The site posed a mixed chemical problem: a binder had to cover nonpolar side chains on a β-sheet, satisfy the backbone of an exposed strand and accommodate the charges nearby. The target was a lipocalin-like domain-containing protein from Pontibacter, possibly a single domain of it, and the binder was an 88-residue miniprotein. Nothing was measured in the laboratory; all structures and effects on binding were model predictions.

Target sequence: MKTTITSLFSLLFASAFLVGCEDCGSATITEPTVADTEWLVYSSGDTAVFKDENADTVWYVRTGIYAQSTPGDGYNVSDECIEKLNTQIANIMEDTREAADQRQPYLGTLILSKPDSLLVRIGVGTQATWSIDTAAATQEKEVNGKTYTGVYVLEGEGTKDTDVKNVYFNKSDGFLYVEFNNGRKLELIEVR

Starting binder sequence: MLSKEELEEKLDKALEIFINFTKDDKKTNEYLRRILEARKAGEVIIKLGEGRLIFIVLETPYGARYAVFAKEIGDIIKIYIQKLPPKN

Here is the predicted structure of the unmutated complex.
Amino acid sequence: MKTTITSLFSLLFASAFLVGCEDCGSATITEPTVADTEWLVYSSGDTAVFKDENADTVWYVRTGIYAQSTPGDGYNVSDECIEKLNTQIANIMEDTREAADQRQPYLGTLILSKPDSLLVRIGVGTQATWSIDTAAATQEKEVNGKTYTGVYVLEGEGTKDTDVKNVYFNKSDGFLYVEFNNGRKLELIEVR
Amino acid sequence: MLSKEELEEKLDKALEIFINFTKDDKKTNEYLRRILEARKAGEVIIKLGEGRLIFIVLETPYGARYAVFAKEIGDIIKIYIQKLPPKN
Repeated sequence: MKTTITSLFSLLFASAFLVGCEDCGSATITEPTVADTEWLVYSSGDTAVFKDENADTVWYVRTGIYAQSTPGDGYNVSDECIEKLNTQIANIMEDTREAADQRQPYLGTLILSKPDSLLVRIGVGTQATWSIDTAAATQEKEVNGKTYTGVYVLEGEGTKDTDVKNVYFNKSDGFLYVEFNNGRKLELIEVR
Repeated sequence: MLSKEELEEKLDKALEIFINFTKDDKKTNEYLRRILEARKAGEVIIKLGEGRLIFIVLETPYGARYAVFAKEIGDIIKIYIQKLPPKN
């Protein structure tokens, strides 16, 4: 009887979650604070509505939220004893169109919670990612006739037509504007 | 209740997302890429545990072994990866 599979599963999983090996104590896991999670912006059920370069609407919904425990500073994934773990969370908004070749790239927000700091990243599909310097000065930007404050302006580095040129992002509303080198763009109408 | 196939799809999606966001962390990026490649190539043993736990053991050609755990908690897919001791 192969009945030990479930027992091994439970034992291995518990051991992994405790991040213990023979002489290691239980690991300390840094979880995000409520303040940390505000940088993810979008909640379950949120819909972000954009206007594209043709004045057509593009609808994004949250399709997934993913968490990963990662080794804390001073540890590597290969270490036998990892006594400190951080938490990384990625929040993903996707274009609702059924045909995949018609969808705009997904929009991602990500945090990595550390004991004394927070790393914030955003991304447009697989085309570009940025770290947000949360201490940097922000700007005001007008998008679709509305003025937004607290705006981070992020420039793409790629030169291909499909690469991202500019992104406007703020903590309260998320992605405000996405522009690609080929003139495609997304301008926020609302987050419902 | 998610099926095994649905949990595997969510695991693959999570790995792809974190690979995309860790391009500037070469060790983490390579580690996640190897796990995703092994999973897609069918080079791993995939077991479903109770509580919607996906458990995968990866073995490299050089004998290193890794356990990948994925668990659904509400609408979150939580992933943990741990290096296993060498097999005797």

Initially, the binder's first helix lay across the target's sheet, while its fourth strand paired with the target's Ile65, Ala67 and Ser69. Each trial mutated the running best, at first the starting binder, and was compared with it.

## Trial 1

The binder's alanine 14, resting against the target's Tyr66, was changed to glutamate, and tyrosine 80, grazing target Ser69, to leucine. The pair was predicted to diminish binding. Both contacts persisted and Leu80 brushed target Leu85, but the binder shifted. A charge beside the aromatic ring may have been unfavorable, although neither mutation was tested alone.

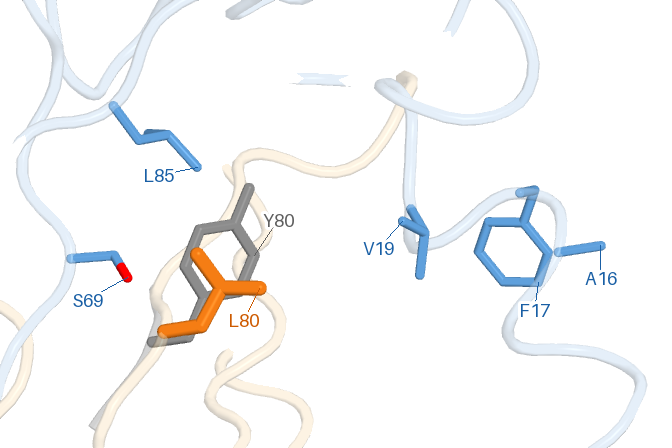
Tyrosine 80 to leucine near the target's Ser69 and Leu85, with the old side chain gray, the new one orange and target residues blue. In every panel, a dashed line is a polar contact in that particular model; the discussion ignores those that don't recur across predictions.

## Trial 2

Asparagine 20 to lysine was combined with phenylalanine 55 to tyrosine. The asparagine had hydrogen-bonded to the target's Tyr106 and Gly125 backbone; the phenylalanine had lain against target Phe9 and Leu12. This variant was inferior by the score. It could not be placed reliably on the target, leaving the cause unresolved.

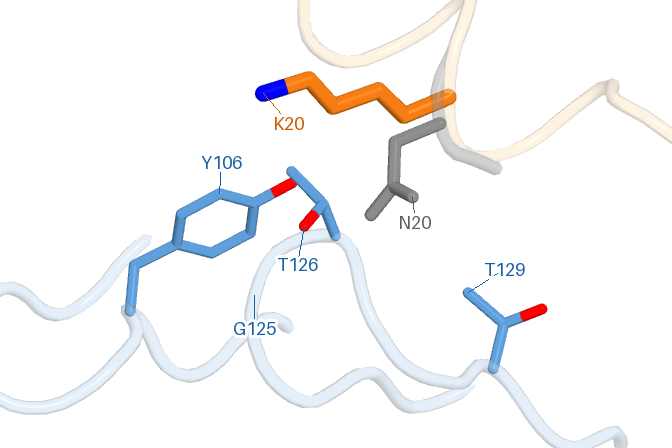
Asparagine 20 to lysine, with the target's Tyr106, Gly125 and Thr126.

## Trial 3

Isoleucine 17, against the target's Ile92 and Tyr106, became methionine, while isoleucine 54, without a consistent partner, became leucine. The model rated the design less likely to bind. Met17 kept both partners and Leu54 found none, but the binder moved and its Phe55 left target Phe9. Contacts at the mutated positions offered no explanation.

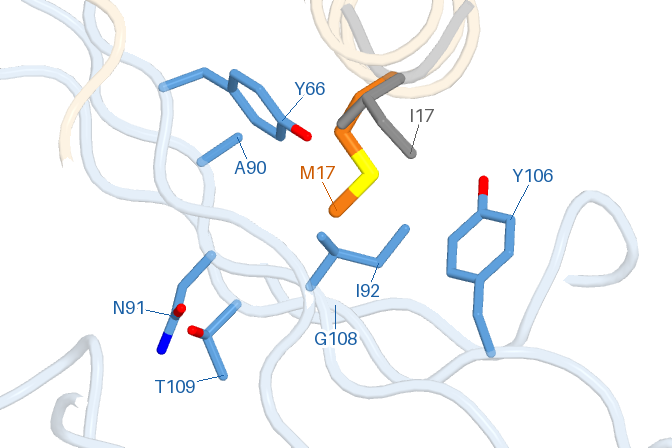
Isoleucine 17 to methionine, with the target's Tyr66, Ile92 and Tyr106.

## Trial 4

Asparagine 20, with its hydrogen bonds to the target's Tyr106 and Gly125, was changed to glycine, and leucine 48, skimming target Phe9, to lysine. Together they were predicted to boost binding greatly, and both entered the running best. Gly20 only brushed target Thr126 and Thr129, and Lys48 had no lasting contact. The binder repositioned, its Lys83 gaining hydrogen bonds to the target backbone at Val77 and Asp79 while its Lys78 lost a salt bridge to target Glu31. Removing a side chain may have let the helix settle better, but credit could not be divided between the mutations.

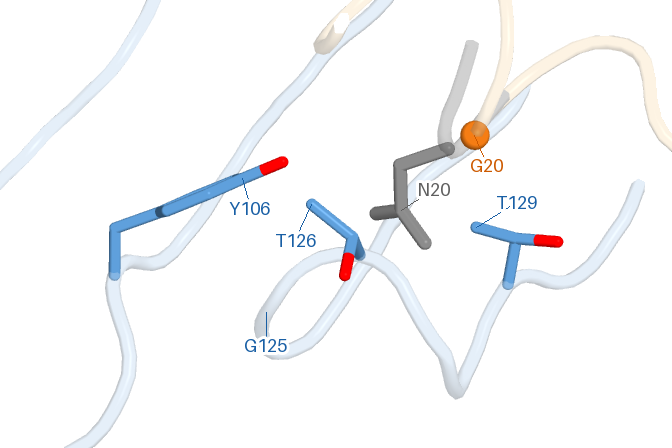
Asparagine 20 to glycine, with the target's Tyr106, Gly125, Thr126 and Thr129.

## Trial 5

Phenylalanine 18 to leucine altered a first-helix residue nestled among the target's Tyr66, Gln68, Gln88, Ile89, Ala90 and Leu110. It was predicted to be very harmful. No dependable binding arrangement emerged, suggesting that leucine could not fill the space occupied by the broad ring.

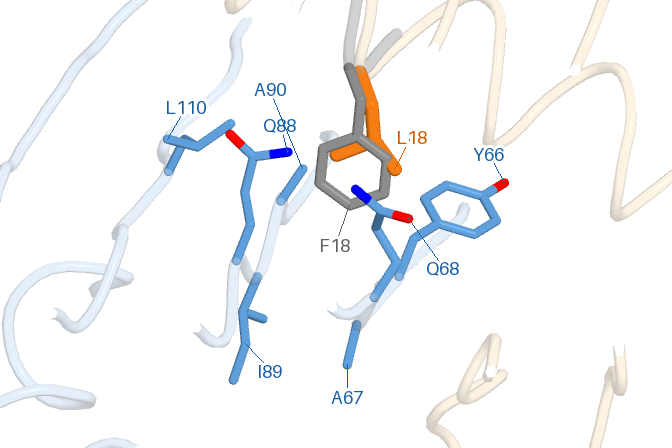
Phenylalanine 18 to leucine, with the target's Tyr66, Gln68, Ala90 and Leu110.

## Trial 6

In the fourth strand, glutamine 82, in slight contact with the target's Leu18, became tyrosine. By the model, the variant was far less likely to bind. Its placement was uncertain, and the original light contact did not explain so large an effect.

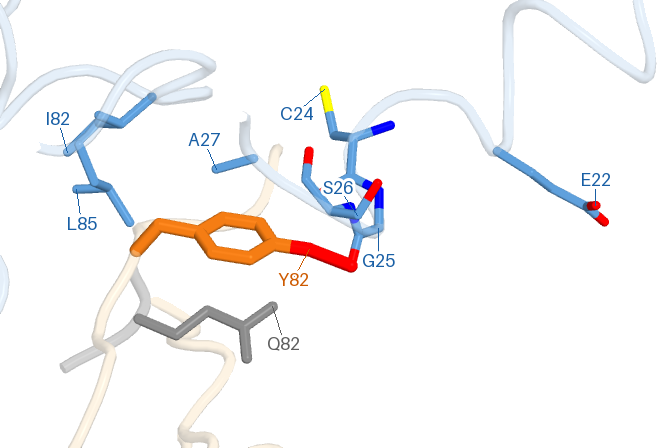
Glutamine 82 to tyrosine, with the target's Glu22, Cys24 and Leu85.

## Trial 7

Isoleucine 73 to glutamate replaced a third-strand residue that grazed the target's Leu12. The mutation was predicted to be helpful and joined the running best. Glu73 only brushed target Thr6, while the binder's Lys10 gained a hydrogen bond to the backbone of target Thr63. A charged side chain may have suited this peripheral position better than a hydrophobic one with little to bury against.

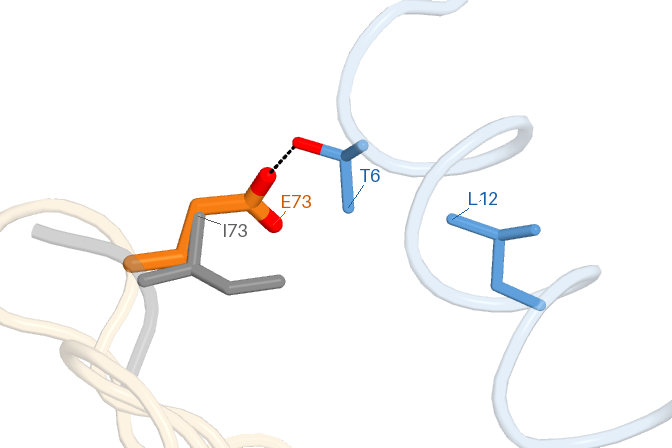
Isoleucine 73 to glutamate, with the target's Thr6 and Leu12.

## Trial 8

Phenylalanine 21 was changed to leucine. Its ring had covered the target's Gly108, Leu110, Arg121, Ile122, Gly123 and Thr129, and its backbone had hydrogen-bonded to Arg121. Binding was predicted to diminish. Of those partners, leucine kept only Leu110. Glycines leave a sheet's backbone exposed, and a flat ring probably covered that patch better than a branched chain.

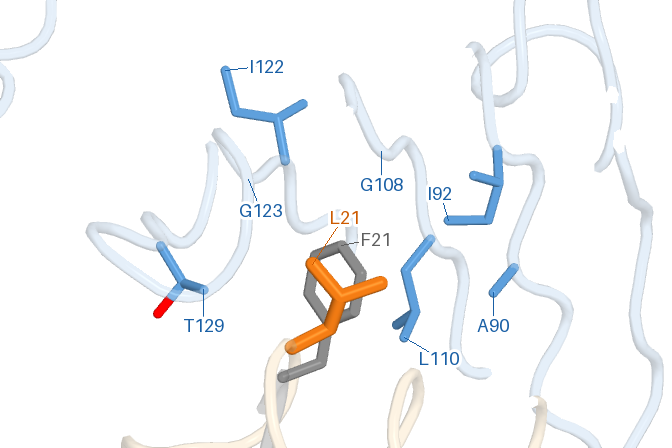
Phenylalanine 21 to leucine, with the target's Gly108, Leu110 and Gly123.

## Trial 9

Glycine 20, beside the target's Thr126 and Thr129, became tyrosine, and tyrosine 31, against target Val77, became leucine. The result was far inferior by the score. Tyr20 merely grazed target Tyr106 and Thr126, and Leu31 lost its partner. The binder shifted, breaking its Lys13 salt bridge to target Glu94 and its Phe21 hydrogen bond to target Arg121. Crowding at position 20, lost packing at 31, or both could have been responsible.

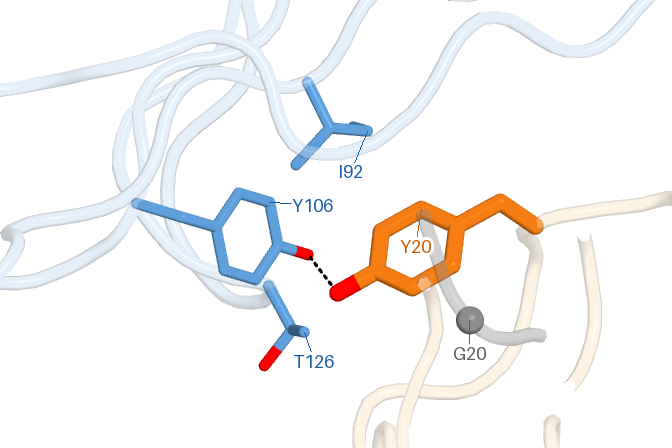
Glycine 20 to tyrosine near the target's Tyr106 and Thr126, with the old binder superposed on the new pose.

## Trial 10

Lysine 10 to tyrosine accompanied threonine 28 to leucine. The lysine had bonded to the target's Thr63 backbone and leaned on its Tyr66; the threonine had skimmed target Thr70 and Val77. The combination was predicted to be strongly harmful. Neither replacement held a contact, the binder moved, and its Lys13 again parted from target Glu94. Losing polar attachments along the first helix plausibly contributed.

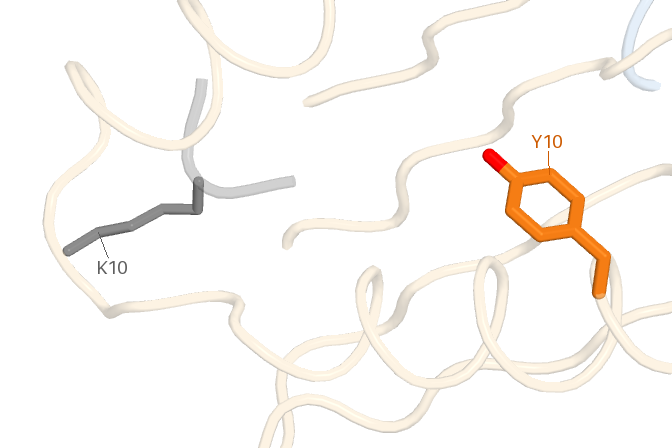
Lysine 10 to tyrosine, with the old binder superposed on the new pose and no target residue close enough to draw.

## Trial 11

Lysine 71, which had no regular partner, was changed to serine, and proline 86, against the target's Glu80, to histidine. The pair was predicted to be harmless but was not retained. Ser71 brushed target Leu12, and His86 touched Glu80 only lightly. New contacts elsewhere may have offset the loss of the binder's Lys10 hydrogen bond.

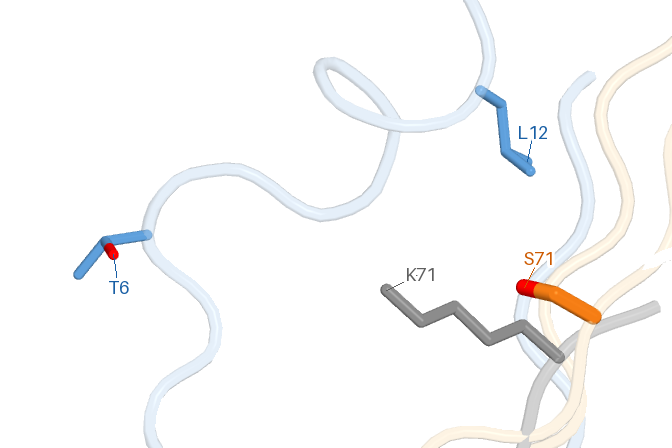
Lysine 71 to serine, with the target's Thr6 and Leu12.

## Trial 12

Isoleucine 56 to asparagine affected a second-strand residue with no persistent target contact. The variant was comparable by the score, and the running best stood. Asparagine likewise found no partner, consistent with a position outside the interface.

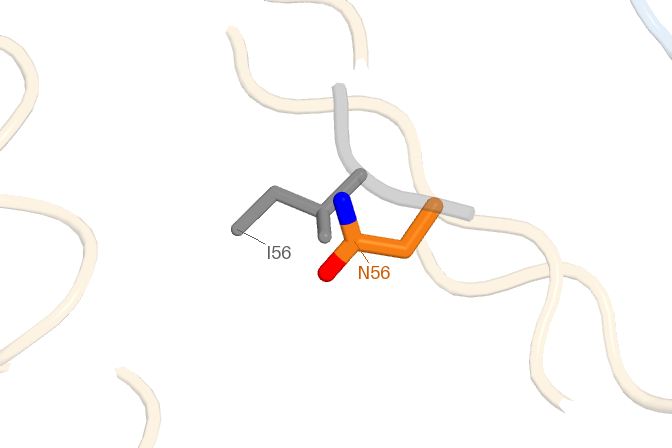
Isoleucine 56 to asparagine, with no target residue close enough to draw.

## Trial 13

Glutamate 73, grazing the target's Thr6, became leucine. The model judged binding less likely. Leucine made no stable contact, and the binder shifted. With isoleucine and leucine both behind glutamate, this position appeared to prefer polarity or charge, though no direct interaction accounted for it.

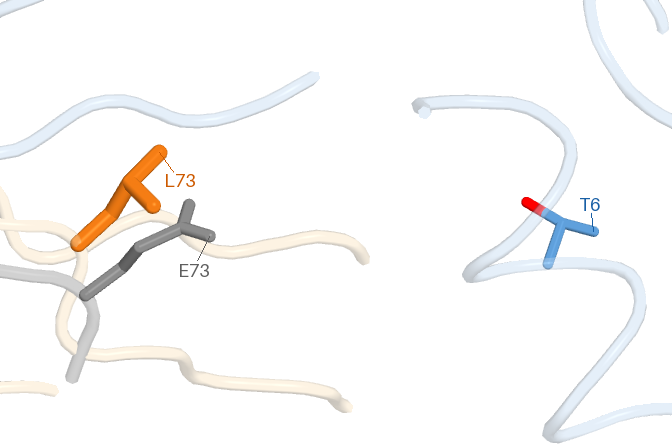
Glutamate 73 to leucine, with the target's Thr6.

## Trial 14

Phenylalanine 18, in its cluster around the target's Tyr66 and Ala90, was again changed to leucine, now with lysine 23 to arginine. The lysine had bonded to the target's Thr126 backbone. Binding was predicted to diminish sharply. Arg23 hydrogen-bonded to target Thr129 and the Gln127 backbone, but Leu18 retained only target Gln68 and Gln88. Given trial 5, the missing ring was the likelier cause.

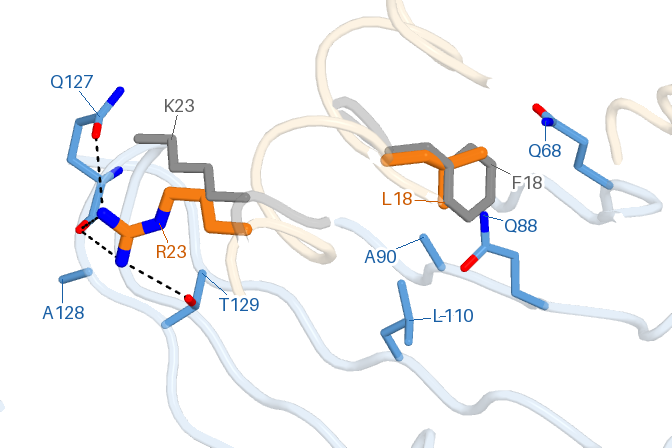
Phenylalanine 18 to leucine and lysine 23 to arginine, with the target's Gln68, Gln88, Gln127 and Thr129.

## Trial 15

In the pairing strand, isoleucine 76 became leucine and isoleucine 77 became tryptophan. The former had contacted the target's Ile65 and Ala67; the latter had bonded to their backbones and rested on target Tyr66. This design was much less likely to bind, by the model. The backbone pairing survived and Leu76 exchanged Ala67 for Tyr66, but the binder's Lys10 lost target Thr63 and Tyr66. Tryptophan's bulk may have displaced it, and β-branched isoleucines may also have supported the strand better.

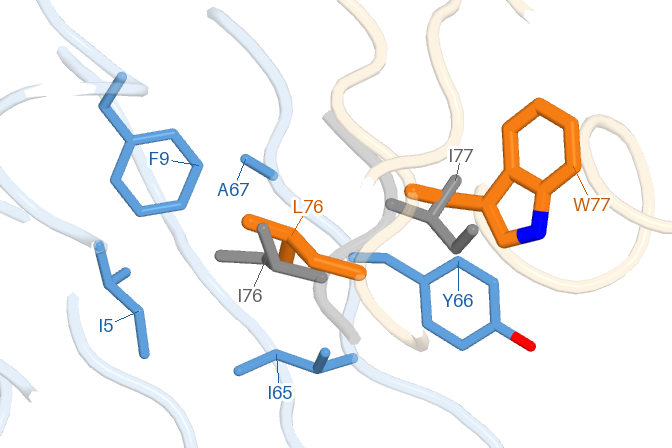
Isoleucine 76 to leucine and isoleucine 77 to tryptophan, with the target's Ile65, Tyr66 and Ala67.

## Trial 16

Threonine 28, in the second helix and lightly touching the target's Thr70 and Val77, was changed to glutamate. The mutation was predicted to be neutral and was not kept. Glu28 hydrogen-bonded to target Thr70 and Gln88, perhaps only repaying the cost of shedding water from its charge.

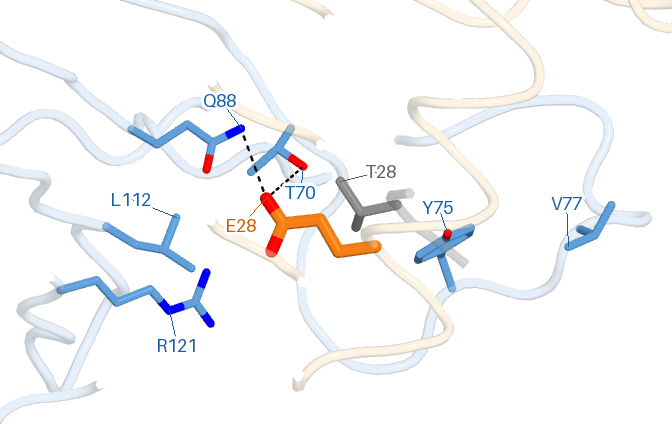
Threonine 28 to glutamate, with the target's Thr70, Val77 and Gln88.

## Trial 17

Phenylalanine 21, over the target's Gly108 and Gly123, and isoleucine 79, paired with target Ala67 and Ser69 and touching Gln68, both became valine. The variant was greatly inferior by the score. Backbone hydrogen bonds persisted as the binder shifted, but Val21 packed only against target Leu110 and Thr129, and Val79 lost Gln68. Both smaller side chains probably left surface uncovered, as leucine had at position 21.

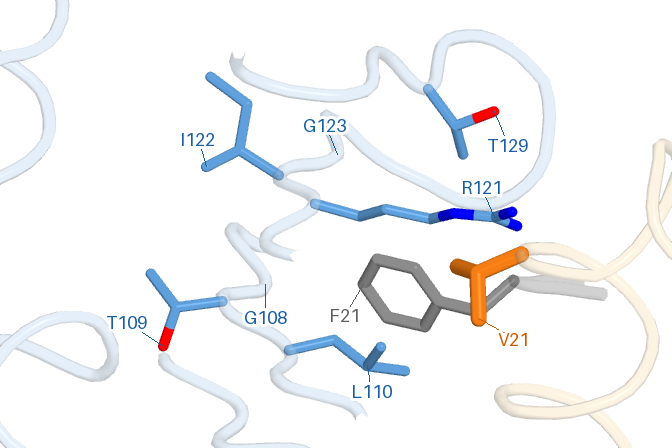
Phenylalanine 21 to valine, with the target's Gly108, Leu110, Gly123 and Thr129.

## Trial 18

Aspartate 75 to asparagine altered a loop residue that hydrogen-bonded to the target's Ser44 and formed a salt bridge with its Arg62. The mutation was predicted to be severely harmful. Asparagine kept Ser44 but lost Arg62, and the binder's Lys10 contacts also disappeared. Because the two side chains are similar in shape, the negative charge was probably what mattered.

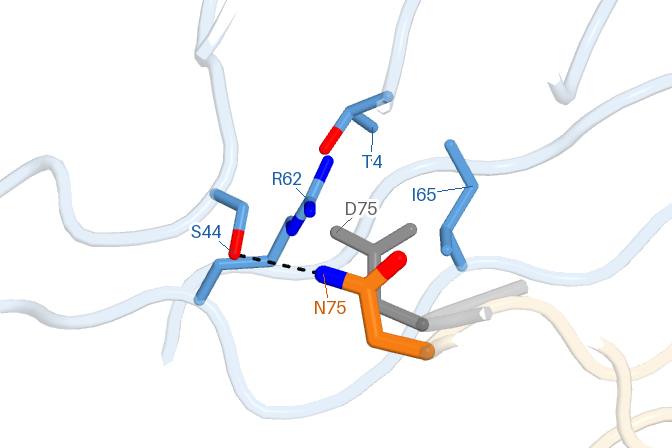
Aspartate 75 to asparagine, with the target's Ser44 and Arg62.

## Final design and preferences of the site

The overall best came from trial 7 and carried asparagine 20 to glycine, leucine 48 to lysine and isoleucine 73 to glutamate. It was far superior to the start by the score, with a confidently predicted interface.

Final binder sequence: MLSKEELEEKLDKALEIFIGFTKDDKKTNEYLRRILEARKAGEVIIKKGEGRLIFIVLETPYGARYAVFAKEEGDIIKIYIQKLPPKN

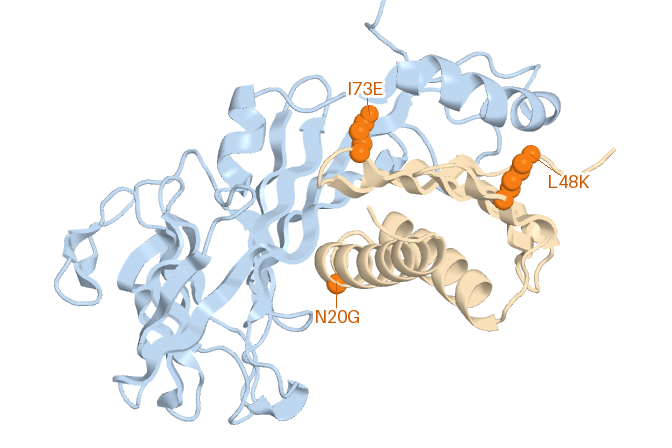
The final complex, with the target pale blue, the binder pale orange and side chains differing from the start as orange spheres.

The predictions favored aromatic rings at binder positions 18 and 21, covering the target's sheet around Ala90, Leu110 and Gly123, and a negative charge at 75, facing target Arg62. They also favored keeping isoleucines 76, 77 and 79 along the strand paired with target Ile65 to Ser69, and having glycine at 20 with lysine at 48, although these positions were only mutated in pairs. Glutamate was preferred at 73. The binder's Lys10, Lys13 and Asp24 supplied polar links to the target's Thr63, Glu94 and Arg121, respectively.

The changes to avoid, by the model, were smaller aliphatic replacements for either ring, neutralizing position 75, a hydrophobic residue at 73, tyrosine at 82 and, less certainly, bulk at 20 or 77. Additional peripheral hydrogen bonds did not by themselves improve predicted binding.